# Nanobody substitutions against a GntR family regulator

Target, a GntR family transcriptional regulator from Lactobacillaceae (possibly a single domain): MTEAKYKKIEAILKQRIIDQTYPLNSLLPKEIELAAEFNTSRPTINHAIHNLVQQGFLEQCKRLGTIVKRNKITQEFTHVIQSYNQEMDDKD

Starting nanobody (VHH): QVQLVESGGGLVQAEGSLRLSCLVSGDVSPYAPMGWYRQAPGKQREFVARIYGSGRTHYADSVRGRFTISKDNSKKTLYLQMGSLQPEDTAVYYCRLYSYGSYWGQGTQVTVSS

Structure prediction before any mutation:
């Protein structure tokens, strides 16, 4: 019944990206700061971040940190599936 | 249990200043971001300002240069210093804590008369 801790943190970080708590093209807080915020280990934070990178929301840059690349699920998904010159806005 | 209690709202004339306070109770990480939002009658709640655990700040364009967000961790209090107030700043102002979810205060009314 207890959801894995990294999944809960992933959901929280994703929501913060979507609602622009972490603005597009900004750096996320450092992993050590996030670990302290959530009272968890850095590997747990890294796992959550990795999943968001795989989903296209974040990009990790070793010297710079983690950057918010996208903040909309439906635009990213639609853009990949549809032609490169078409976008859908379905924020409803 | 976490509670947020805003204070410092009131009636002020245009070009005036107010300082809002938000007292945080409960076991809360000092690294959690906090912010201020506002809601005018008939409008959606909108972002005003945010402060991150690092001390970095972010402001809505409409308030940049006039409002200053700050936090005193020893007093568990979030502040919003509002200057050069205009009638358009009239709203209920809400404190927000970004923890494992979102916690909101009850709001404090700010009314700016012309």
């Amino acid at each position: 019944m207890t959801e894995a801790k990294y999944k809960k943190i992933e959901a929280i970080l994703k929501q913060r990206i979507i609602d622009q708590t972490y603005p597009l093209n900004s750096l996320l807080p450092k992993e050590i700061e996030l670990a302290a915020e959530f009272n968890t280990s850095r590997p747990t934070i890294n796992h959550a971040i990795h999943n968001l990178v795989q989903q296209g929301f974040l990009e990790q840059c070793k010297r710079l940190g983690t950057i918010v690349k996208r903040n909309k699920i439906t635009q990213e998904f639609t853009h990949v599936i549809q032609s490169y010159n078409q976008e859908m806005d379905d924020k409803d | 249990q976490v509670q947020l209690v805003e204070s410092g709202g009131g009636l002020v004339q245009a070009e005036g200043s107010l300082r809002l306070s938000c007292l945080v109770s409960g076991d809360v990480s000092p690294y959690a971001p906090m912010g201020w939002y506002r809601q005018a009658p008939g409008k959606q709640r909108e972002f005003v300002a945010r402060i991150y655990g690092s001390g970095r700040t972010h402001y809505a364009d409409s308030v940049r240069g006039r409002f200053t967000i700050s936090k005193d961790n020893s007093k568990k209090t979030l502040y919003l210093q509002m200057g050069s107030l205009q009638p358009e700043d009239t709203a209920v102002y809400y404190c927000r804590l970004y923890s494992y979810g979102s916690y909101w205060g009850q709001g404090t009314q700010v009314t700016v008369s012309s």

The site on the target combined helical residues (I12, Q15, R16, D19, E33, A36 and E37) with loop residues (Q20, T21, Y22, P23, L27, L28 and P29). Numbering runs sequentially along each chain and follows no antibody scheme.

All structures and effects described here came from computational prediction, and none was measured. Each mutant was built on the best design so far and compared with it. The starting nanobody could not be placed reliably on the target.

## R to K at position 50

The first mutant changed the binder's R to K at position 50, in CDR2, where the arginine had no dependable contacts. Predicted binding was reduced. The pose remained uncertain, so all that could be said was that keeping the positive charge was not enough.

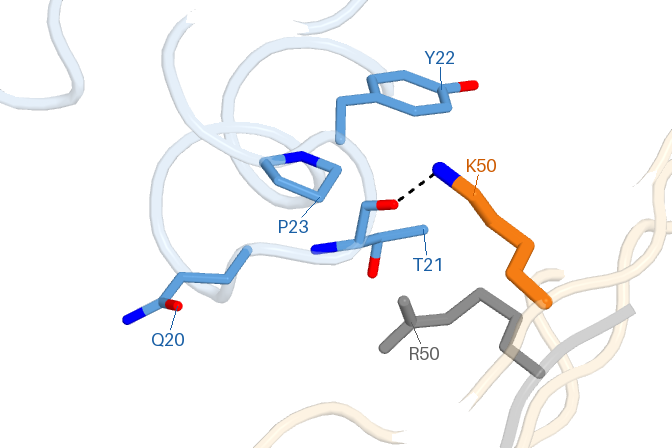
R to K at position 50 with target Q20, T21, Y22 and P23, showing the old side chain in gray, the new one in orange and the target's residues in blue. The close-ups each come from a single predicted structure, whose polar contacts are dashed; the discussion ignores those that don't recur across predictions.

## Y to L at position 100

In CDR3, Y to L at position 100 exchanged an aromatic side chain with no known partner for a smaller aliphatic one. Computed binding went down. This mutant also lacked a reliable pose, leaving no contacts to explain the result.

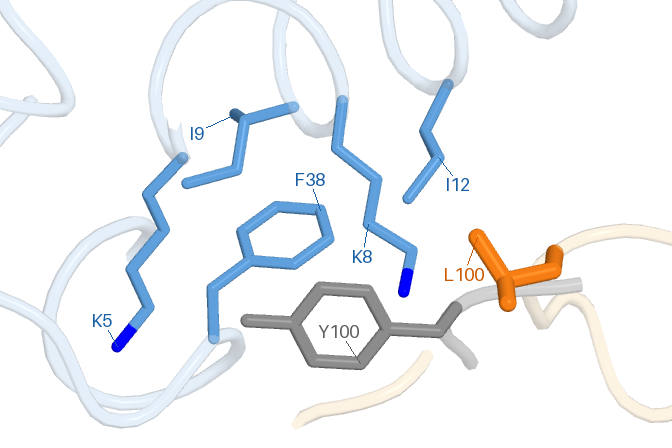
Y to L at position 100, with target K5, K8, I9, I12 and F38.

## R to Q at position 50

R to Q at position 50 removed the charge of the still unplaced arginine while keeping hydrogen-bonding groups. The substitution was predicted to be damaging. No binding geometry emerged, but a neutral amide appeared to be an inadequate replacement.

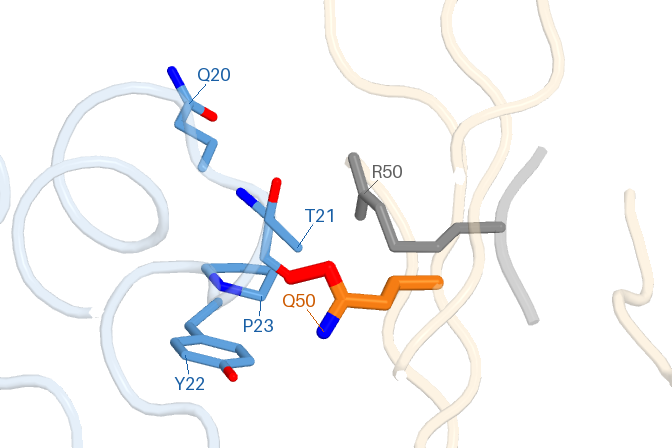
R to Q at position 50, with target Q20, T21, Y22 and P23.

## R to T at position 50 and Y to L at position 52

This mutant shrank two CDR2 residues, R to T at position 50 and Y to L at position 52, neither of which had established contacts. The pair reduced predicted binding. The complex stayed ill defined, and the loss could not be assigned to either substitution.

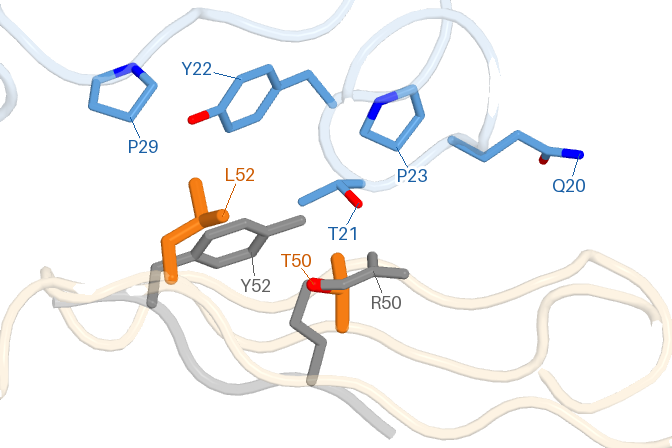
R to T at position 50 and Y to L at position 52, with target Q20, T21, Y22, P23 and P29.

## R to E at position 50

R to E at position 50 reversed the charge at a position whose partners were still unknown. Computed binding fell, again without a trustworthy pose to show why. The starting nanobody remained the best design so far.

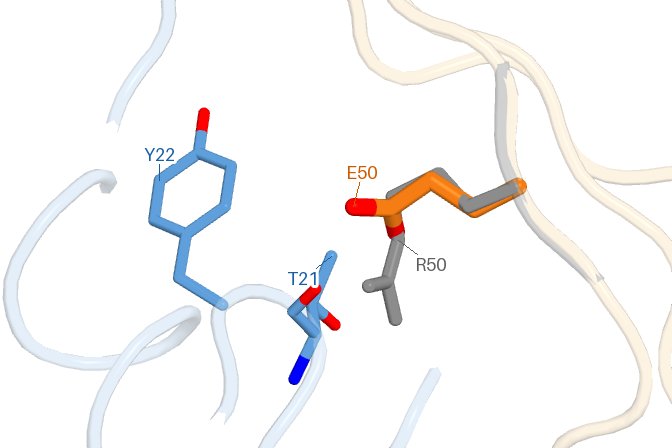
R to E at position 50, with target T21 and Y22 and the old binder laid onto the new pose.

## Y to R at position 31 and Y to D at position 100

Two tyrosines without defined contacts were replaced together: Y to R at position 31 in CDR1, and Y to D at position 100 in CDR3. Predicted binding improved, and both substitutions were carried forward.

The nanobody now had a credible pose. Its R31 lay against target A36 and E37, while its D100 only grazed target I12. A positive side chain plausibly suited the acidic helix, although this mutant could not separate the two effects.

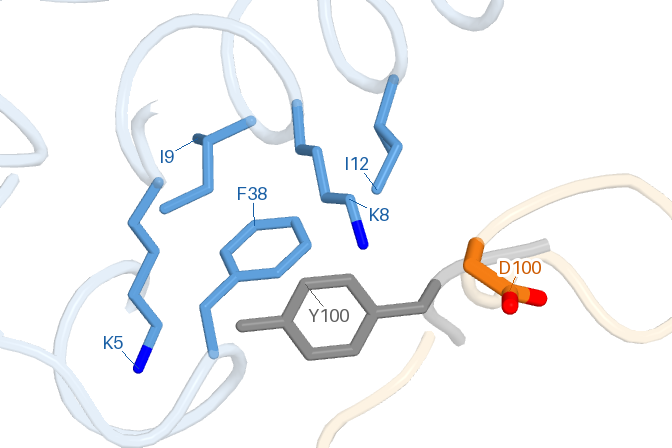
Y to D at position 100, with target K5, K8, I9, I12 and F38.

## R to K at position 50, revisited

R to K at position 50 was then made in the new background, where the arginine rested on target T21 and hydrogen-bonded to its backbone. Computed binding dropped sharply. The reliable pose was lost. Arginine's reach and flat, multi-donor guanidinium group probably suited this backbone in a way that none of the replacements could match.

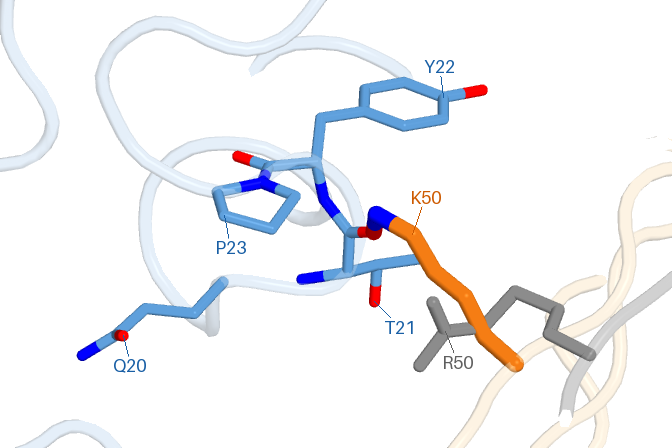
R to K at position 50, with target Q20, T21, Y22 and P23.

## R to D at position 96

R to D at position 96 altered a CDR3 residue that formed a salt bridge with target D19. It was predicted to be severely damaging. The mutant could no longer be placed with confidence. Repulsion between the two aspartates was a likely cause, so the result did not show that the bridge itself was needed.

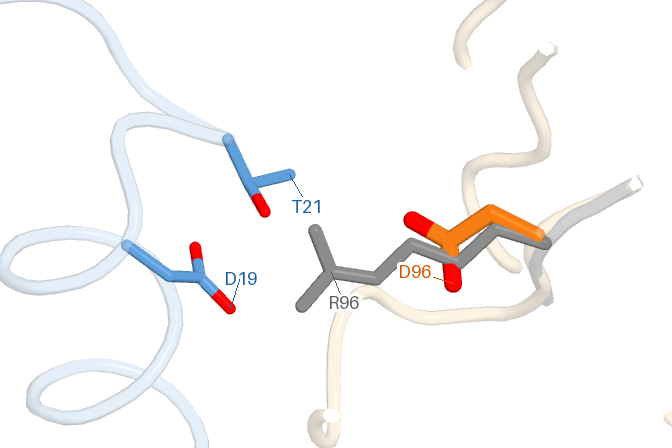
R to D at position 96, with target D19 and T21 and the mutant laid onto the earlier pose.

## A to W at position 32

A to W at position 32 enlarged a CDR1 residue that only brushed target E37. Predicted binding was greatly reduced. No dependable pose remained, which suggested that the loop had little room for anything larger than alanine here.

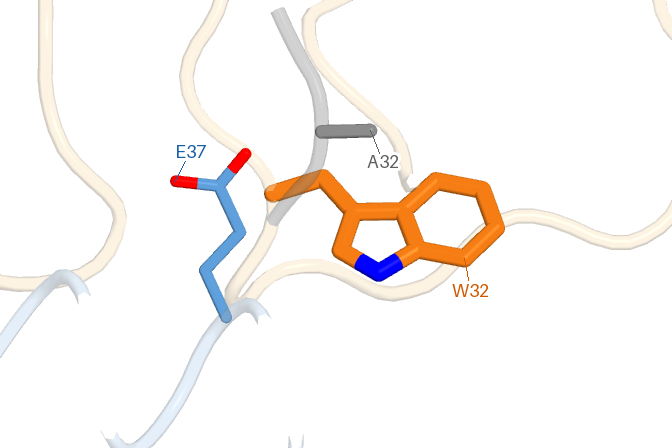
A to W at position 32, with target E37.

## S to E at position 54

In CDR2, S to E at position 54 lengthened a side chain that made marginal contact with target E33. Computed binding went up, and this mutant became the best design so far.

The glutamate packed against target P29 and E33. Elsewhere, binder P33 and Y52 settled onto target T21, and binder R56 hydrogen-bonded to the backbone of target L27. The closer fit apparently outweighed the cost of bringing two negative charges together.

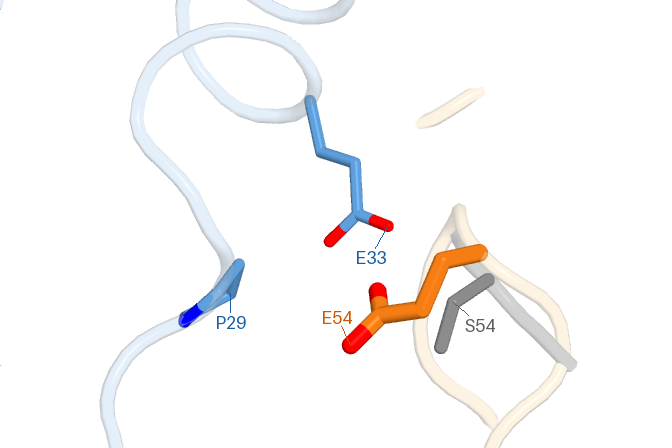
S to E at position 54, with target P29 and E33.

## A to N at position 32

A to N at position 32 put a polar amide in place of the methyl group that skimmed target E37. The predicted damage was large. The asparagine did hydrogen-bond to target E37, but binder P33 lost its packing on target T21. As with tryptophan, extra volume may have disturbed the seating of the loop.

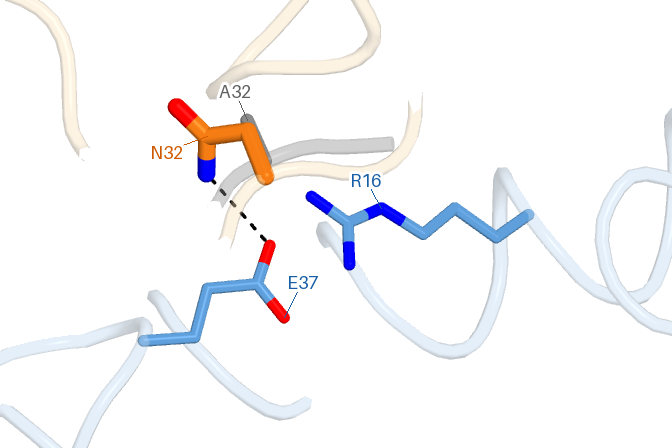
A to N at position 32, with target R16 and E37.

## R to Y at position 31

R to Y at position 31 restored the original residue where arginine had been lying against target A36 and E37. Predicted binding was reduced. Tyrosine covered the same residues, but binder P33 no longer packed on target T21. This reversion supported a contribution from R31 itself, perhaps through its attraction to the acidic helix.

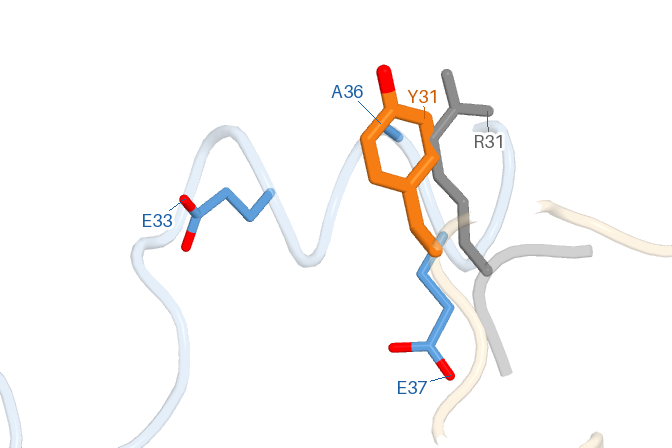
R to Y at position 31, with target E33, A36 and E37.

## Y to H at position 98

Y to H at position 98 changed a CDR3 residue that packed on target T21 and hydrogen-bonded through its own backbone to target R16. The substitution was predicted to be advantageous and was kept. Histidine preserved both contacts and added a hydrogen bond to target T21. Its compact ring, with nitrogens able to donate or accept, probably suited this polar patch.

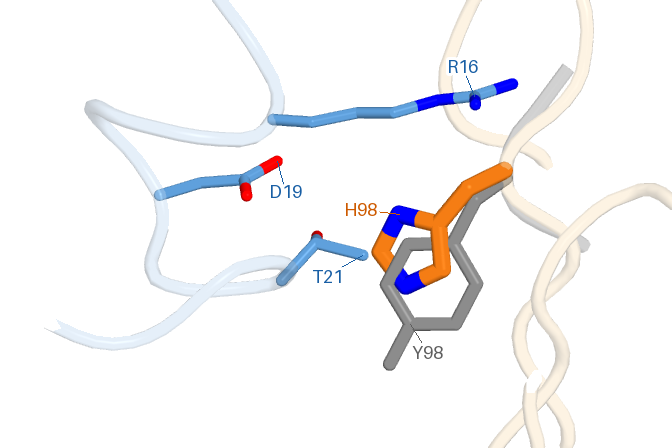
Y to H at position 98, with target R16, D19 and T21.

## R to H at position 96

R to H at position 96 replaced the salt-bridge partner of target D19 with a shorter, largely neutral side chain. Computed binding rose, making this the best design so far.

Binder H96 made only faint contact with target T21. Binder H98, however, left T21 to pack against target R16 and form another hydrogen bond with it. That rearrangement seemed to more than repay the lost bridge, and unlike aspartate, histidine brought no negative charge near target D19.

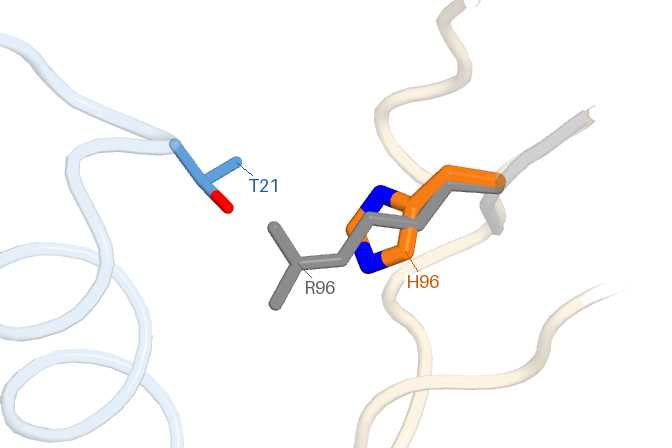
R to H at position 96, with target T21 and the old binder laid onto the new pose.

## A to V at position 32 and D to H at position 100

This mutant combined A to V at position 32 with D to H at position 100. The alanine had lightly touched target E37, and the aspartate target I12 and Q15. Predicted binding was much reduced. The pose became unreliable. Crowding by valine would fit the other results at position 32, but the histidine could also have been responsible.

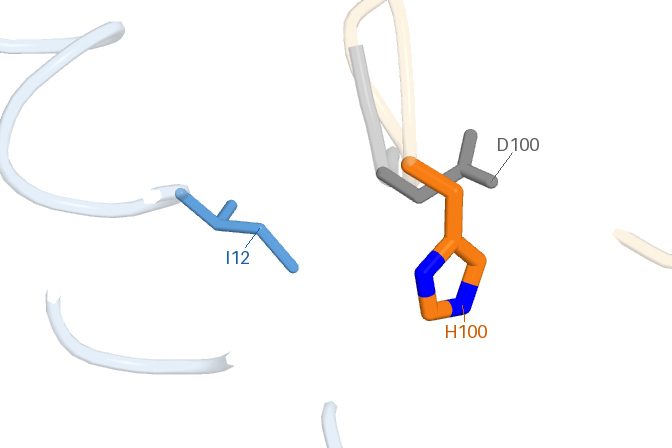
D to H at position 100, with target I12 and the mutant laid onto the earlier pose.

## S to Y at position 29

S to Y at position 29 replaced a CDR1 serine that sat against target E37 and hydrogen-bonded to its backbone. Computed binding went down. Tyrosine packed on target E37 and F38 but lacked that hydrogen bond. Binder R31 also lost its packing on target A36 and the salt bridge it had by then formed with target E33. The bulky ring probably shifted the loop.

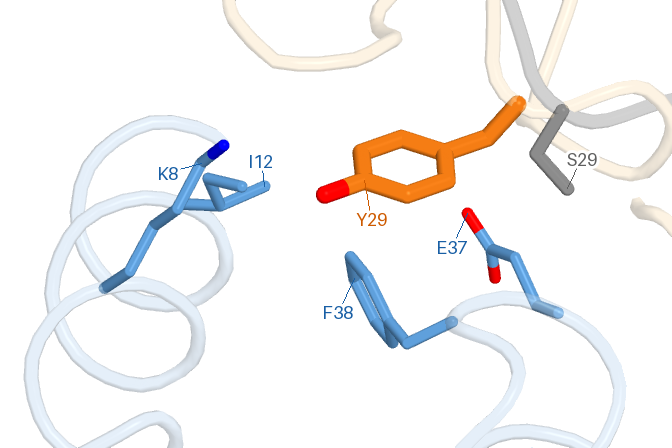
S to Y at position 29, with target K8, I12, E37 and F38 and the old binder laid onto the new pose.

## The best design and what the target favors

The best design overall carried Y to R at position 31, S to E at 54, R to H at 96, Y to H at 98 and Y to D at 100. It had a confidently modelled interface, and its predicted binding was greatly improved over the start.

Final nanobody: QVQLVESGGGLVQAEGSLRLSCLVSGDVSPRAPMGWYRQAPGKQREFVARIYGEGRTHYADSVRGRFTISKDNSKKTLYLQMGSLQPEDTAVYYCHLHSDGSYWGQGTQVTVSS

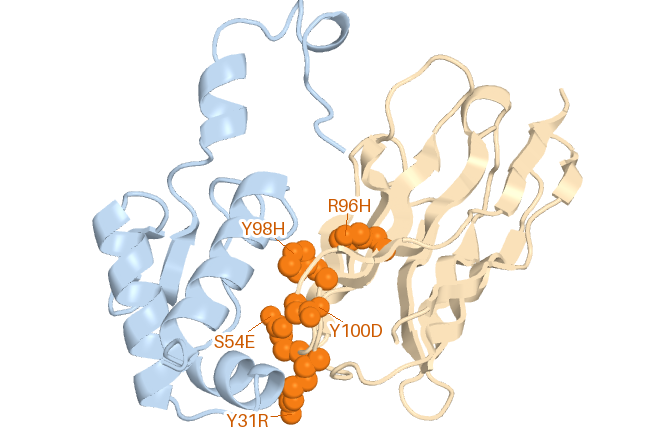
The whole final complex, with the target in pale blue, the binder in pale orange and the side chains that differ from the start as orange spheres.

Against the target's loop, the predictions favored arginine at binder position 50, hydrogen-bonding to the backbone of target Q20 and T21. Binder Y52 and R56 made further backbone bonds to target T21 and L27, while binder H58 packed on target P23. Binder P33 lay against target R16 and T21, and several mutants with reduced predicted binding lost its T21 contact.

Along the acidic helix, the predictions favored a small hydrogen-bonding serine at binder position 29, arginine at 31 and alanine at 32. At 54, the longer glutamate was preferred to serine despite the nearby target E33. In CDR3, histidines were favored at 96 and 98, with binder H98 and the backbone of binder S99 holding target R16. The contribution of binder D100 was never isolated.

The predictions argued against replacing binder R50, enlarging positions 29 or 32, and placing an acid at 96 beside target D19. An added hydrogen bond or packing contact was not favored when it came at the expense of the neighboring residues' fit.